# Substitutions in a minibinder against TraM

The target was the relaxosome protein TraM from Escherichia coli.

Target sequence: MAKVQAYVSDEIVYKINKIVERRRAEGAKSTDVSFSSISTMLLELGLRVYEAQMERKESAFNQAEFNKVLLECAVKTQSTVAKILGIESLSPHVSGNPKFEYANMVEDIRDKVSSEMERFFPENDEE

Starting binder sequence: GPMTPAERSERLAQLAVIMSDDLAGSDDYSREEVEAAEQEYKELAKQVTPEEKAQAHVLYEAAVEEELRRAGQ

The predicted pose of the binder on its target:
């Protein structure tokens, strides 16, 4: 273990003190939570974040760019399918079949989406 | 008063645009507005003749074509 010294802004000192106060108000013992212990924890966390950022910079894969492309593809597909579905629903070859009326199909799709969303992201039950 | 055949065709196409925009993820319409449009569409679809539905198809295709043209600019 080594003792180190650094000049930090008054804002940083204030924020660290606020964290100490909050942890103690939440029931942490004053011997376990101090300016020094919180500062050590933040230095360790900062170093882990810094190292992780250096590894990401060296990677060919960029998660943010992948997510952007995926969203673009999803939006294009969604818009395209909505237009195709509307056009087909009004075509003569499905005329008179209520299964293919646009309003009925849209309602069925909405119900399916709600069911799938509940399956993967259930609302908190009132327990 | 009752809608003319041309008005029924136009209204049916307008309702289809609302549903298409919502299905495409637009937030221009509230859920209540979309559901109301769906109910109006269902009722109107029962009343239109095959000729009125064919005209609504033409009008809806024109709306899609115009939207695609704007998106290409």
């Amino acid at each position: 273990m080594a003792k180190v010294q650094a000049y930090v802004s008054d804002e940083i000192v204030y924020k660290i003190n606020k964290i100490v106060e909050r942890r103690r108000a939440e029931g942490a013992k004053s011997t376990d939570v101090s300016f020094s212990s919180i500062s050590t924890m933040l230095l360790e966390l900062g170093l882990r974040v810094y190292e992780a950022q250096m590894e990401r910079k060296e990677s060919a894969f960029n998660q943010a760019e992948f997510n952007k492309v995926l969203l673009e593809c999803a939006v294009k597909t969604q818009s395209t399918v909505a237009k195709i579905l509307g056009i087909e629903s009004l075509s003569p070859h499905v005329s008179g079949n209520p299964k293919f009326e646009y309003a009925n199909m849209v309602e069925d799709i909405r119900d399916k989406v709600s069911s799938e969303m509940e399956r993967f992201f259930p609302e908190n039950d009132e327990e | 008063g009752p809608m003319t055949p041309a008005e029924r065709s136009e209204r049916l196409a307008q309702l289809a645009v609302i549903m298409s925009d919502d299905l495409a993820g637009s937030d221009d319409y509230s859920r209540e507005e979309v559901e109301a449009a769906e109910q109006e569409y269902k009722e109107l679809a029962k009343q239109v003749t095959p000729e009125e539905k064919a005209q609504a198809h033409v009008l809806y295709e024109a709306a899609v074509e115009e939207e695609l043209r704007r998106a290409g600019q």

All structures and binding effects described here were computed, and none was measured.

## 1. Mutant H57R

His57, in the binder's third helix, hydrogen-bonded to the backbone of target Ile87 and lay against Leu90 and Ser91. According to the prediction, the H57R mutant bound better than the starting design, and it became the reference. Arginine kept the Leu90 and Ser91 contacts without the backbone bond, suggesting that a flexible chain suited this site better than a ring.

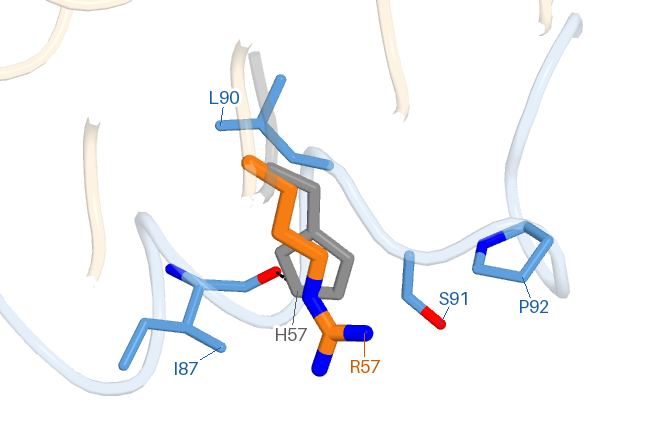
H57R beside target Ile87, Leu90, Ser91 and Pro92, with the old side chain gray, the new one orange and target residues blue. These views use one predicted model apiece and draw its polar contacts as dashes; a bond that most other predictions lack is treated as absent in the text.

## 2. Mutant G25N

Gly25, in a binder loop, only grazed target Gln78. With G25N, the binder was predicted to rank alongside the reference, which was retained. Asparagine formed side-chain and backbone hydrogen bonds to Gln78, but binder Leu23 lost its own bond to that residue, so the changes may have cancelled.

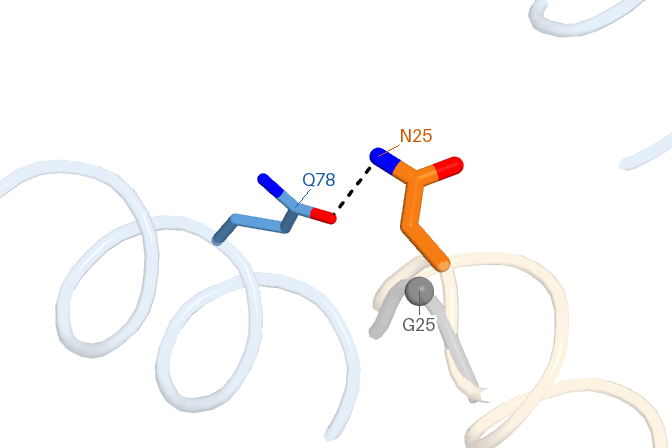
G25N beside target Gln78.

## 3. Mutant Y41S

Tyr41, in the binder's second helix, rested against target Tyr102 and Ala103. When Y41S was introduced, predicted binding held steady, and the reference was unchanged. Serine made only marginal contact with Ala103, implying that the ring had contributed little.

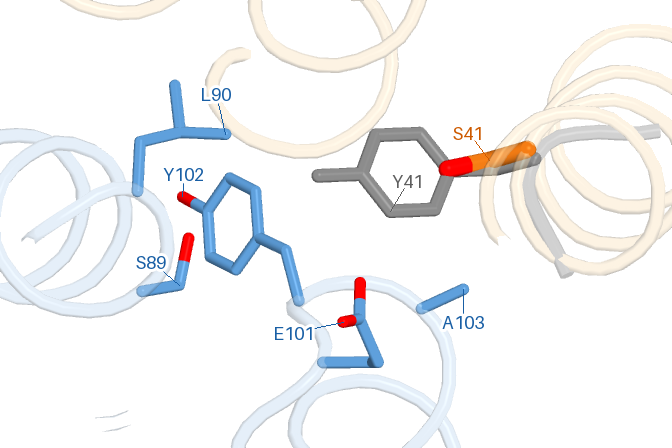
Y41S near target Glu101, Tyr102 and Ala103.

## 4. Mutant A24G

Ala24, at the end of the binder's first helix, contacted target Ser79. The A24G mutant was expected to bind slightly better, and it became the reference, carrying H57R with it. Glycine merely brushed target Gln78, Ser79 and Ala82. The contacts did not explain the gain, although added backbone freedom may have helped.

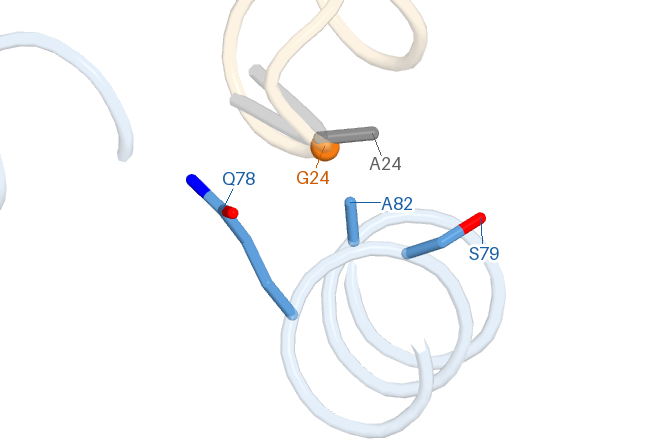
A24G beside target Gln78, Ser79 and Ala82.

## 5. Mutant R57F

Binder Arg57 lay along target Leu90 and Ser91. Assessed for binding, the R57F mutant was computed to be weaker than the reference and was set aside. Phenylalanine kept both contacts and added target Ile87. Like histidine, it may have been too rigid to sit comfortably on this surface.

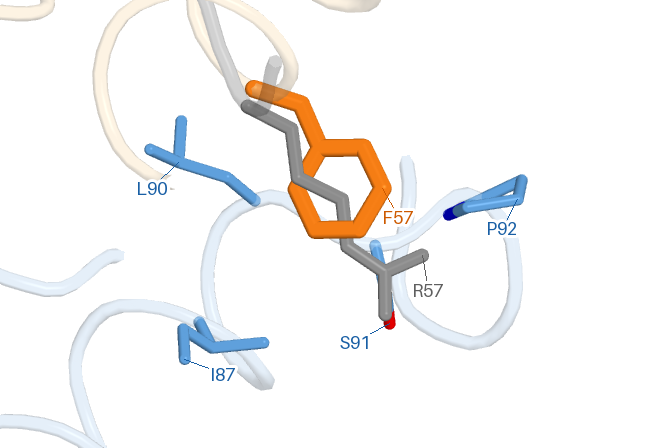
R57F beside target Ile87, Leu90 and Ser91.

## 6. Mutant K53Q

Lys53, in the binder's third helix, touched target Leu90 and formed a salt bridge with Glu101. According to the prediction, the K53Q mutant bound about as well as the reference, so lysine stayed. Glutamine hydrogen-bonded to target Ser95 and the Leu90 backbone, while binder Tyr41 and Ala45 met Glu101. These contacts plausibly offset the lost salt bridge.

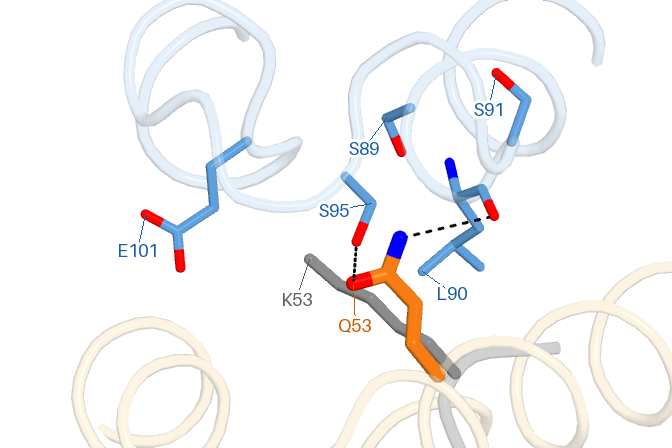
K53Q near target Leu90, Ser95 and Glu101.

## 7. Mutant S20L

Ser20, in the binder's first helix, sat against target Tyr102. With S20L, the binder ranked below the reference in predicted binding, and serine was kept. Leucine contacted target Ala82 and Lys83 instead, while binder Leu23 reached Tyr102 and binder Leu68 reached Lys83. The larger side chain may have forced a less favorable fit between the helices.

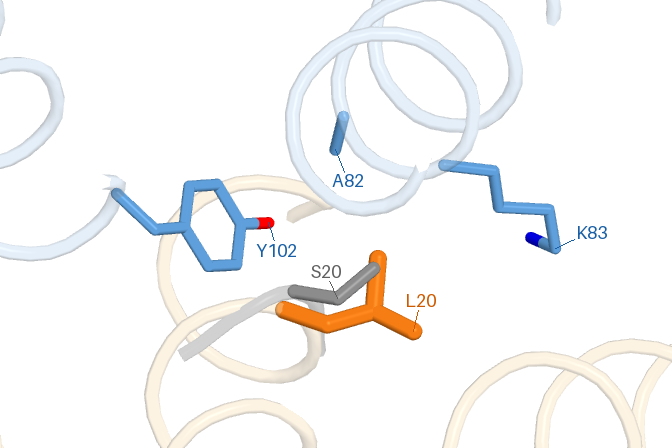
S20L among target Ala82, Lys83 and Tyr102.

## 8. Mutant Y41A

Y41A removed the binder ring that lay against target Tyr102 and Ala103. When it was introduced, modelled binding remained level, and the reference stood. Alanine scarcely reached Ala103, but binder Leu23 and Ala45 gained contacts with target Tyr102 and Glu101, respectively. As with serine, the ring appeared dispensable.

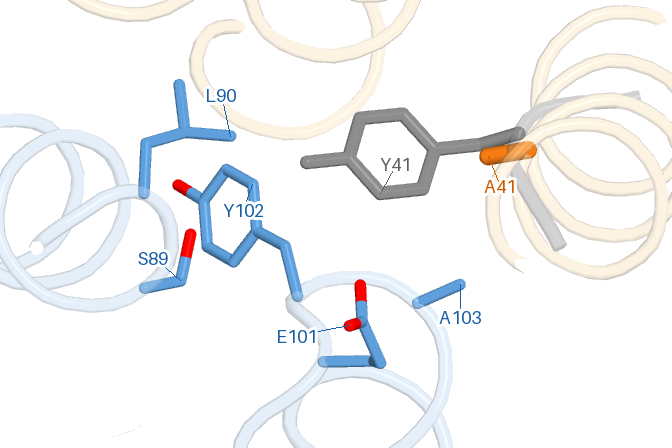
Y41A near target Glu101, Tyr102 and Ala103.

## 9. Mutant R57S

R57S shortened the binder side chain that spanned target Leu90 and Ser91. The mutant was expected to bind about equally well, and arginine remained. Serine touched only Leu90. Neither length nor positive charge seemed necessary here, so the benefit of H57R may have come from removing histidine.

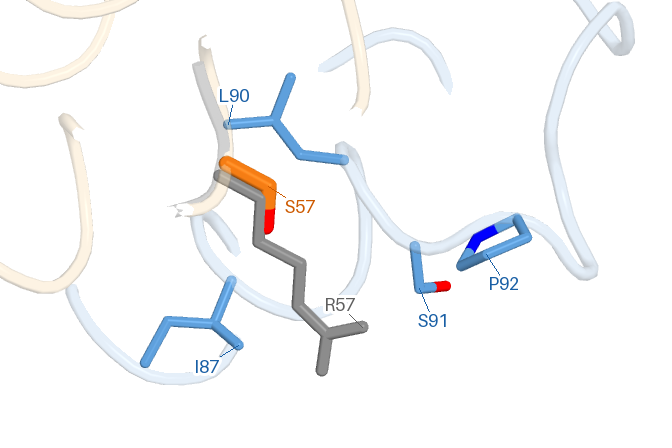
R57S beside target Ile87, Leu90 and Ser91.

## 10. Mutant E38W

Glu38, in the binder's second helix, formed a salt bridge with target Arg110. In the computed comparison, the E38W mutant bound less strongly than the reference and was dropped. Tryptophan lay against target Ala103 and Glu107 and hydrogen-bonded to the Ala103 backbone. Among other shifts, binder Lys53 lost contact with target Leu90. The new contacts apparently could not repay the loss of the charge pair and the cost of accommodating a bulky ring.

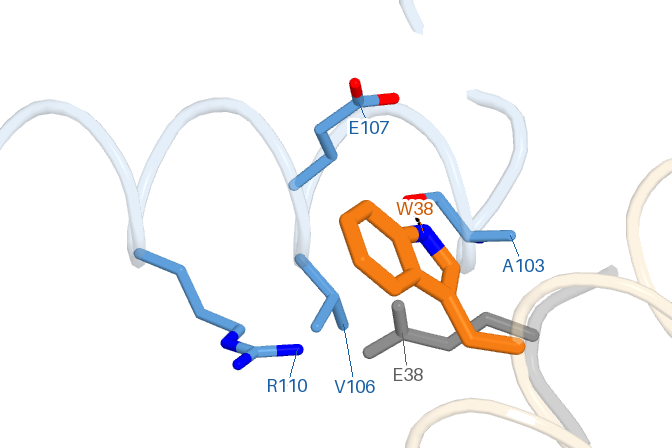
E38W near target Ala103, Glu107 and Arg110.

## 11. Mutant R57E

R57E reversed the charge of the binder residue adjoining target Leu90 and Ser91. According to the prediction, this mutant probably bound worse than the reference, and it was not adopted. Glutamate preserved both contacts, and binder Leu68 gained one with target Lys83. A negative charge may have been unfavorable here, but the contacts showed no clear cause.

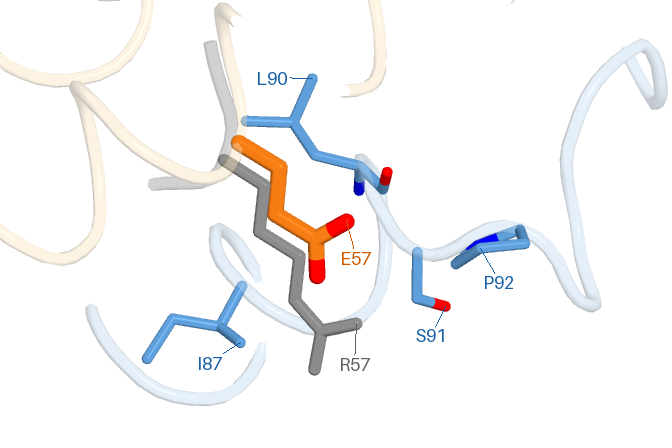
R57E beside target Ile87, Leu90 and Ser91.

## 12. Mutant A56M

Ala56, in the binder's third helix, lay just within reach of target Leu90. With A56M, the binder was predicted to rank below the reference, so alanine was retained. Methionine pressed against Leu90, but binder Lys53 lost that contact, and binder Ala16 and Tyr41 parted from target Tyr102. Binder Glu38 also approached the like-charged target Glu107. The added bulk seemed to unsettle the interface, despite a new hydrogen bond from Tyr41 to target Glu101.

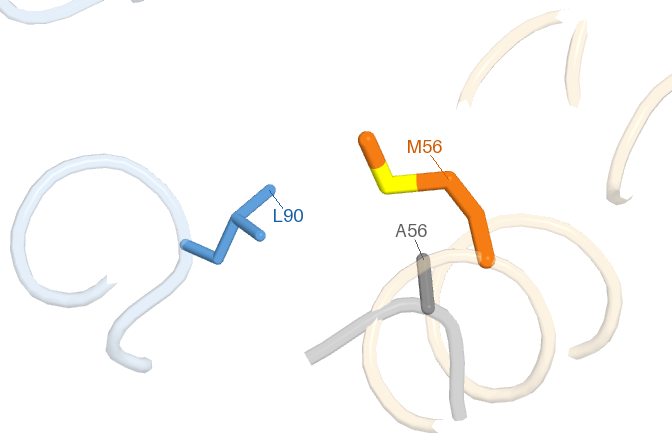
A56M beside target Leu90.

## 13. Mutant A16W

Ala16, in the binder's first helix, touched target Tyr102. When A16W was introduced, predicted binding declined sharply, and the mutant was discarded. The binder could not be placed reliably on the target, so no new contacts could be assigned. The indole ring was presumably too large for the available space.

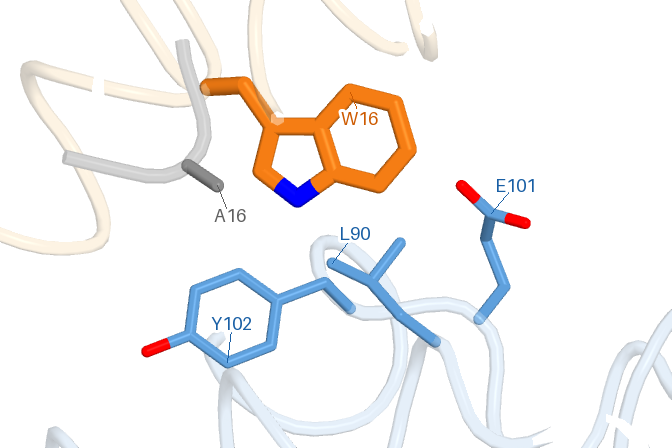
A16W with target Leu90, Glu101 and Tyr102.

## 14. Mutant K53S

K53S replaced the binder lysine that touched target Leu90 and paired with Glu101. The mutant was expected to bind slightly worse and was not kept. Serine hardly reached Leu90 and made no salt bridge, and the bridge between binder Glu67 and target Lys83 also disappeared. Unlike glutamine, serine was perhaps too short to form compensating hydrogen bonds.

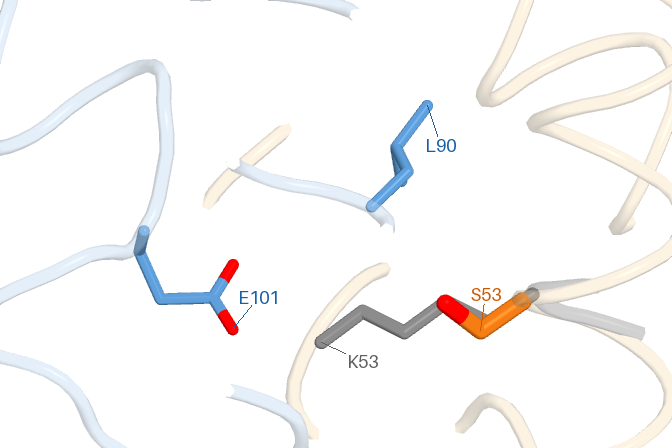
K53S near target Leu90 and Glu101.

## 15. Mutant Y41M

Y41M exchanged the binder ring adjoining target Tyr102 and Ala103 for a flexible, nonpolar chain. The mutant's computed binding was about as strong as that of the reference, which stayed in place. Methionine preserved both contacts, while binder Leu12 reached target Leu90 and binder Met19 and Leu23 reached target Val106. Position 41 again appeared tolerant, and additional contacts brought no evident benefit.

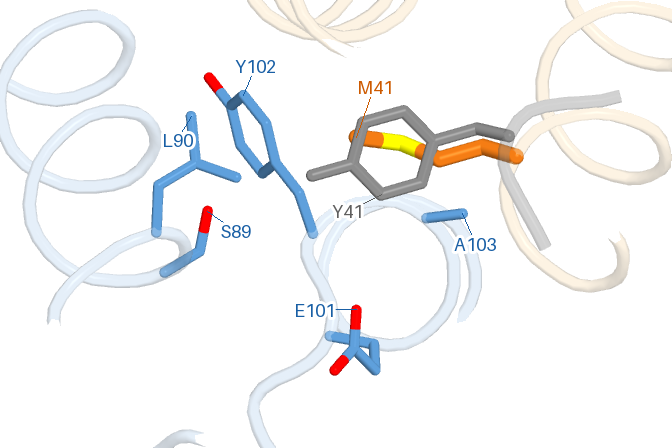
Y41M near target Glu101, Tyr102 and Ala103.

## 16. Mutant A16V

A16V added two methyl groups to the binder alanine facing target Tyr102. According to the prediction, the mutant bound better than the reference and replaced it, retaining H57R and A24G. Valine contacted both Tyr102 and Leu90 of the target. Binder Ser20 also met target Ala82, and binder Tyr41 hydrogen-bonded to target Glu101. Valine probably filled a small hydrophobic space that alanine left partly empty and tryptophan overfilled.

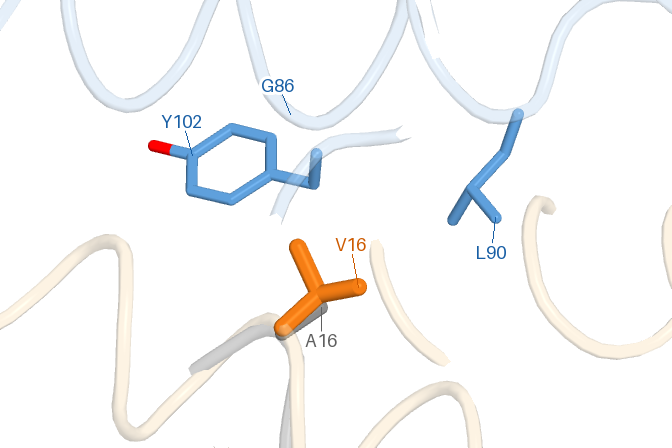
A16V among target Gly86, Leu90 and Tyr102.

## 17. Mutant Y60F

Tyr60, in the binder's third helix, covered target Gly86, Ile87 and Leu90. With Y60F, the binder was predicted to rank alongside the new reference, and tyrosine stayed. Phenylalanine covered the same residues, suggesting that the ring supplied these contacts with little help from the hydroxyl group.

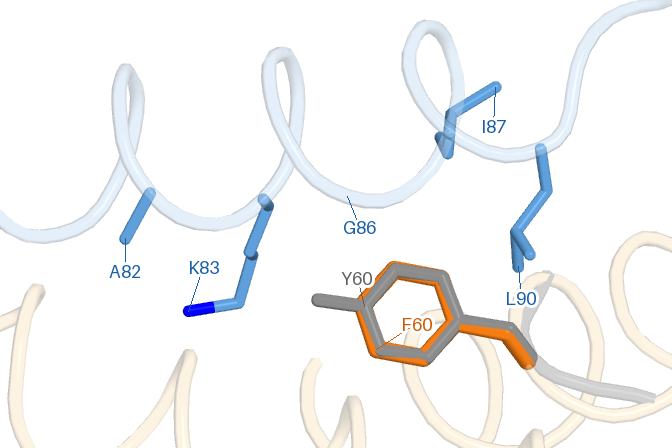
Y60F beside target Gly86, Ile87 and Leu90.

## 18. Mutant R57M

In the current reference, binder Arg57 touched target Leu90 and Ser91 and also hydrogen-bonded to the latter. When R57M was introduced, predicted binding held steady, and arginine was retained. Methionine kept both contacts without the hydrogen bond, and changes elsewhere included a contact between binder Val16 and target Gly86. An uncharged, flexible chain appeared sufficient.

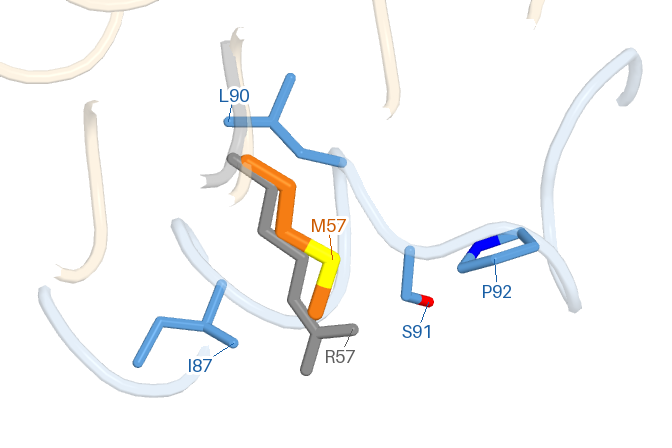
R57M beside target Ile87, Leu90 and Ser91.

## 19. Mutant E61H

Glu61, in the binder's third helix, leaned on target Ile87. The E61H mutant was expected to bind about equally well, leaving the reference unchanged. Histidine maintained that contact, binder Arg57 also reached Ile87, and binder Val16 met target Gly86. Contact with the nonpolar isoleucine seemed not to depend on glutamate's charge.

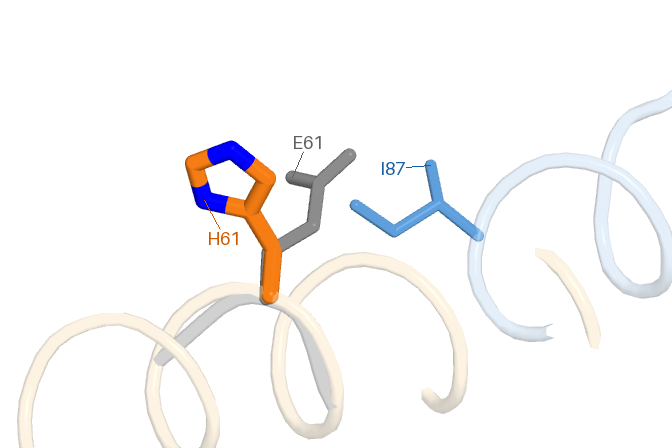
E61H beside target Ile87.

## The resulting design and the preferences of TraM

The best design combined A16V, A24G and H57R. It was predicted to bind far better than the starting design, and its interface was modelled with moderate confidence.

Final binder sequence: GPMTPAERSERLAQLVVIMSDDLGGSDDYSREEVEAAEQEYKELAKQVTPEEKAQARVLYEAAVEEELRRAGQ

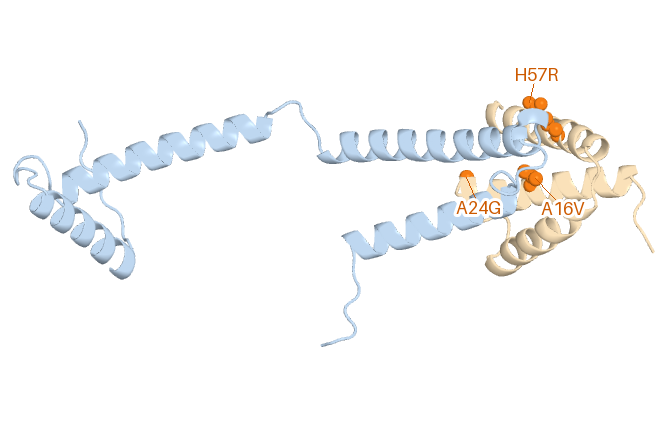
The final complex, with the target pale blue, the binder pale orange and the substitutions A16V, A24G and H57R marked by orange spheres.

The predictions favored a close fit around target Leu90 and Tyr102. On the binder, this meant a modest hydrophobic side chain, valine, at position 16, small residues at 20 and 56, and, by a slight margin, glycine at 24. Binder Met19 and Leu23, which were never varied, extended the nonpolar contact, while either tyrosine or phenylalanine at 60 covered target Gly86, Ile87 and Leu90.

Among polar contacts, the predictions favored glutamate at binder position 38, opposite target Arg110, and a long polar residue, lysine or glutamine, at 53. Position 57 accepted arginine, serine or methionine, and positions 41 and 61 tolerated the replacements tried. The models argued against histidine, phenylalanine and probably glutamate at 57, against the bulkier residues tested at 20, 38 and 56, and most strongly against tryptophan at 16.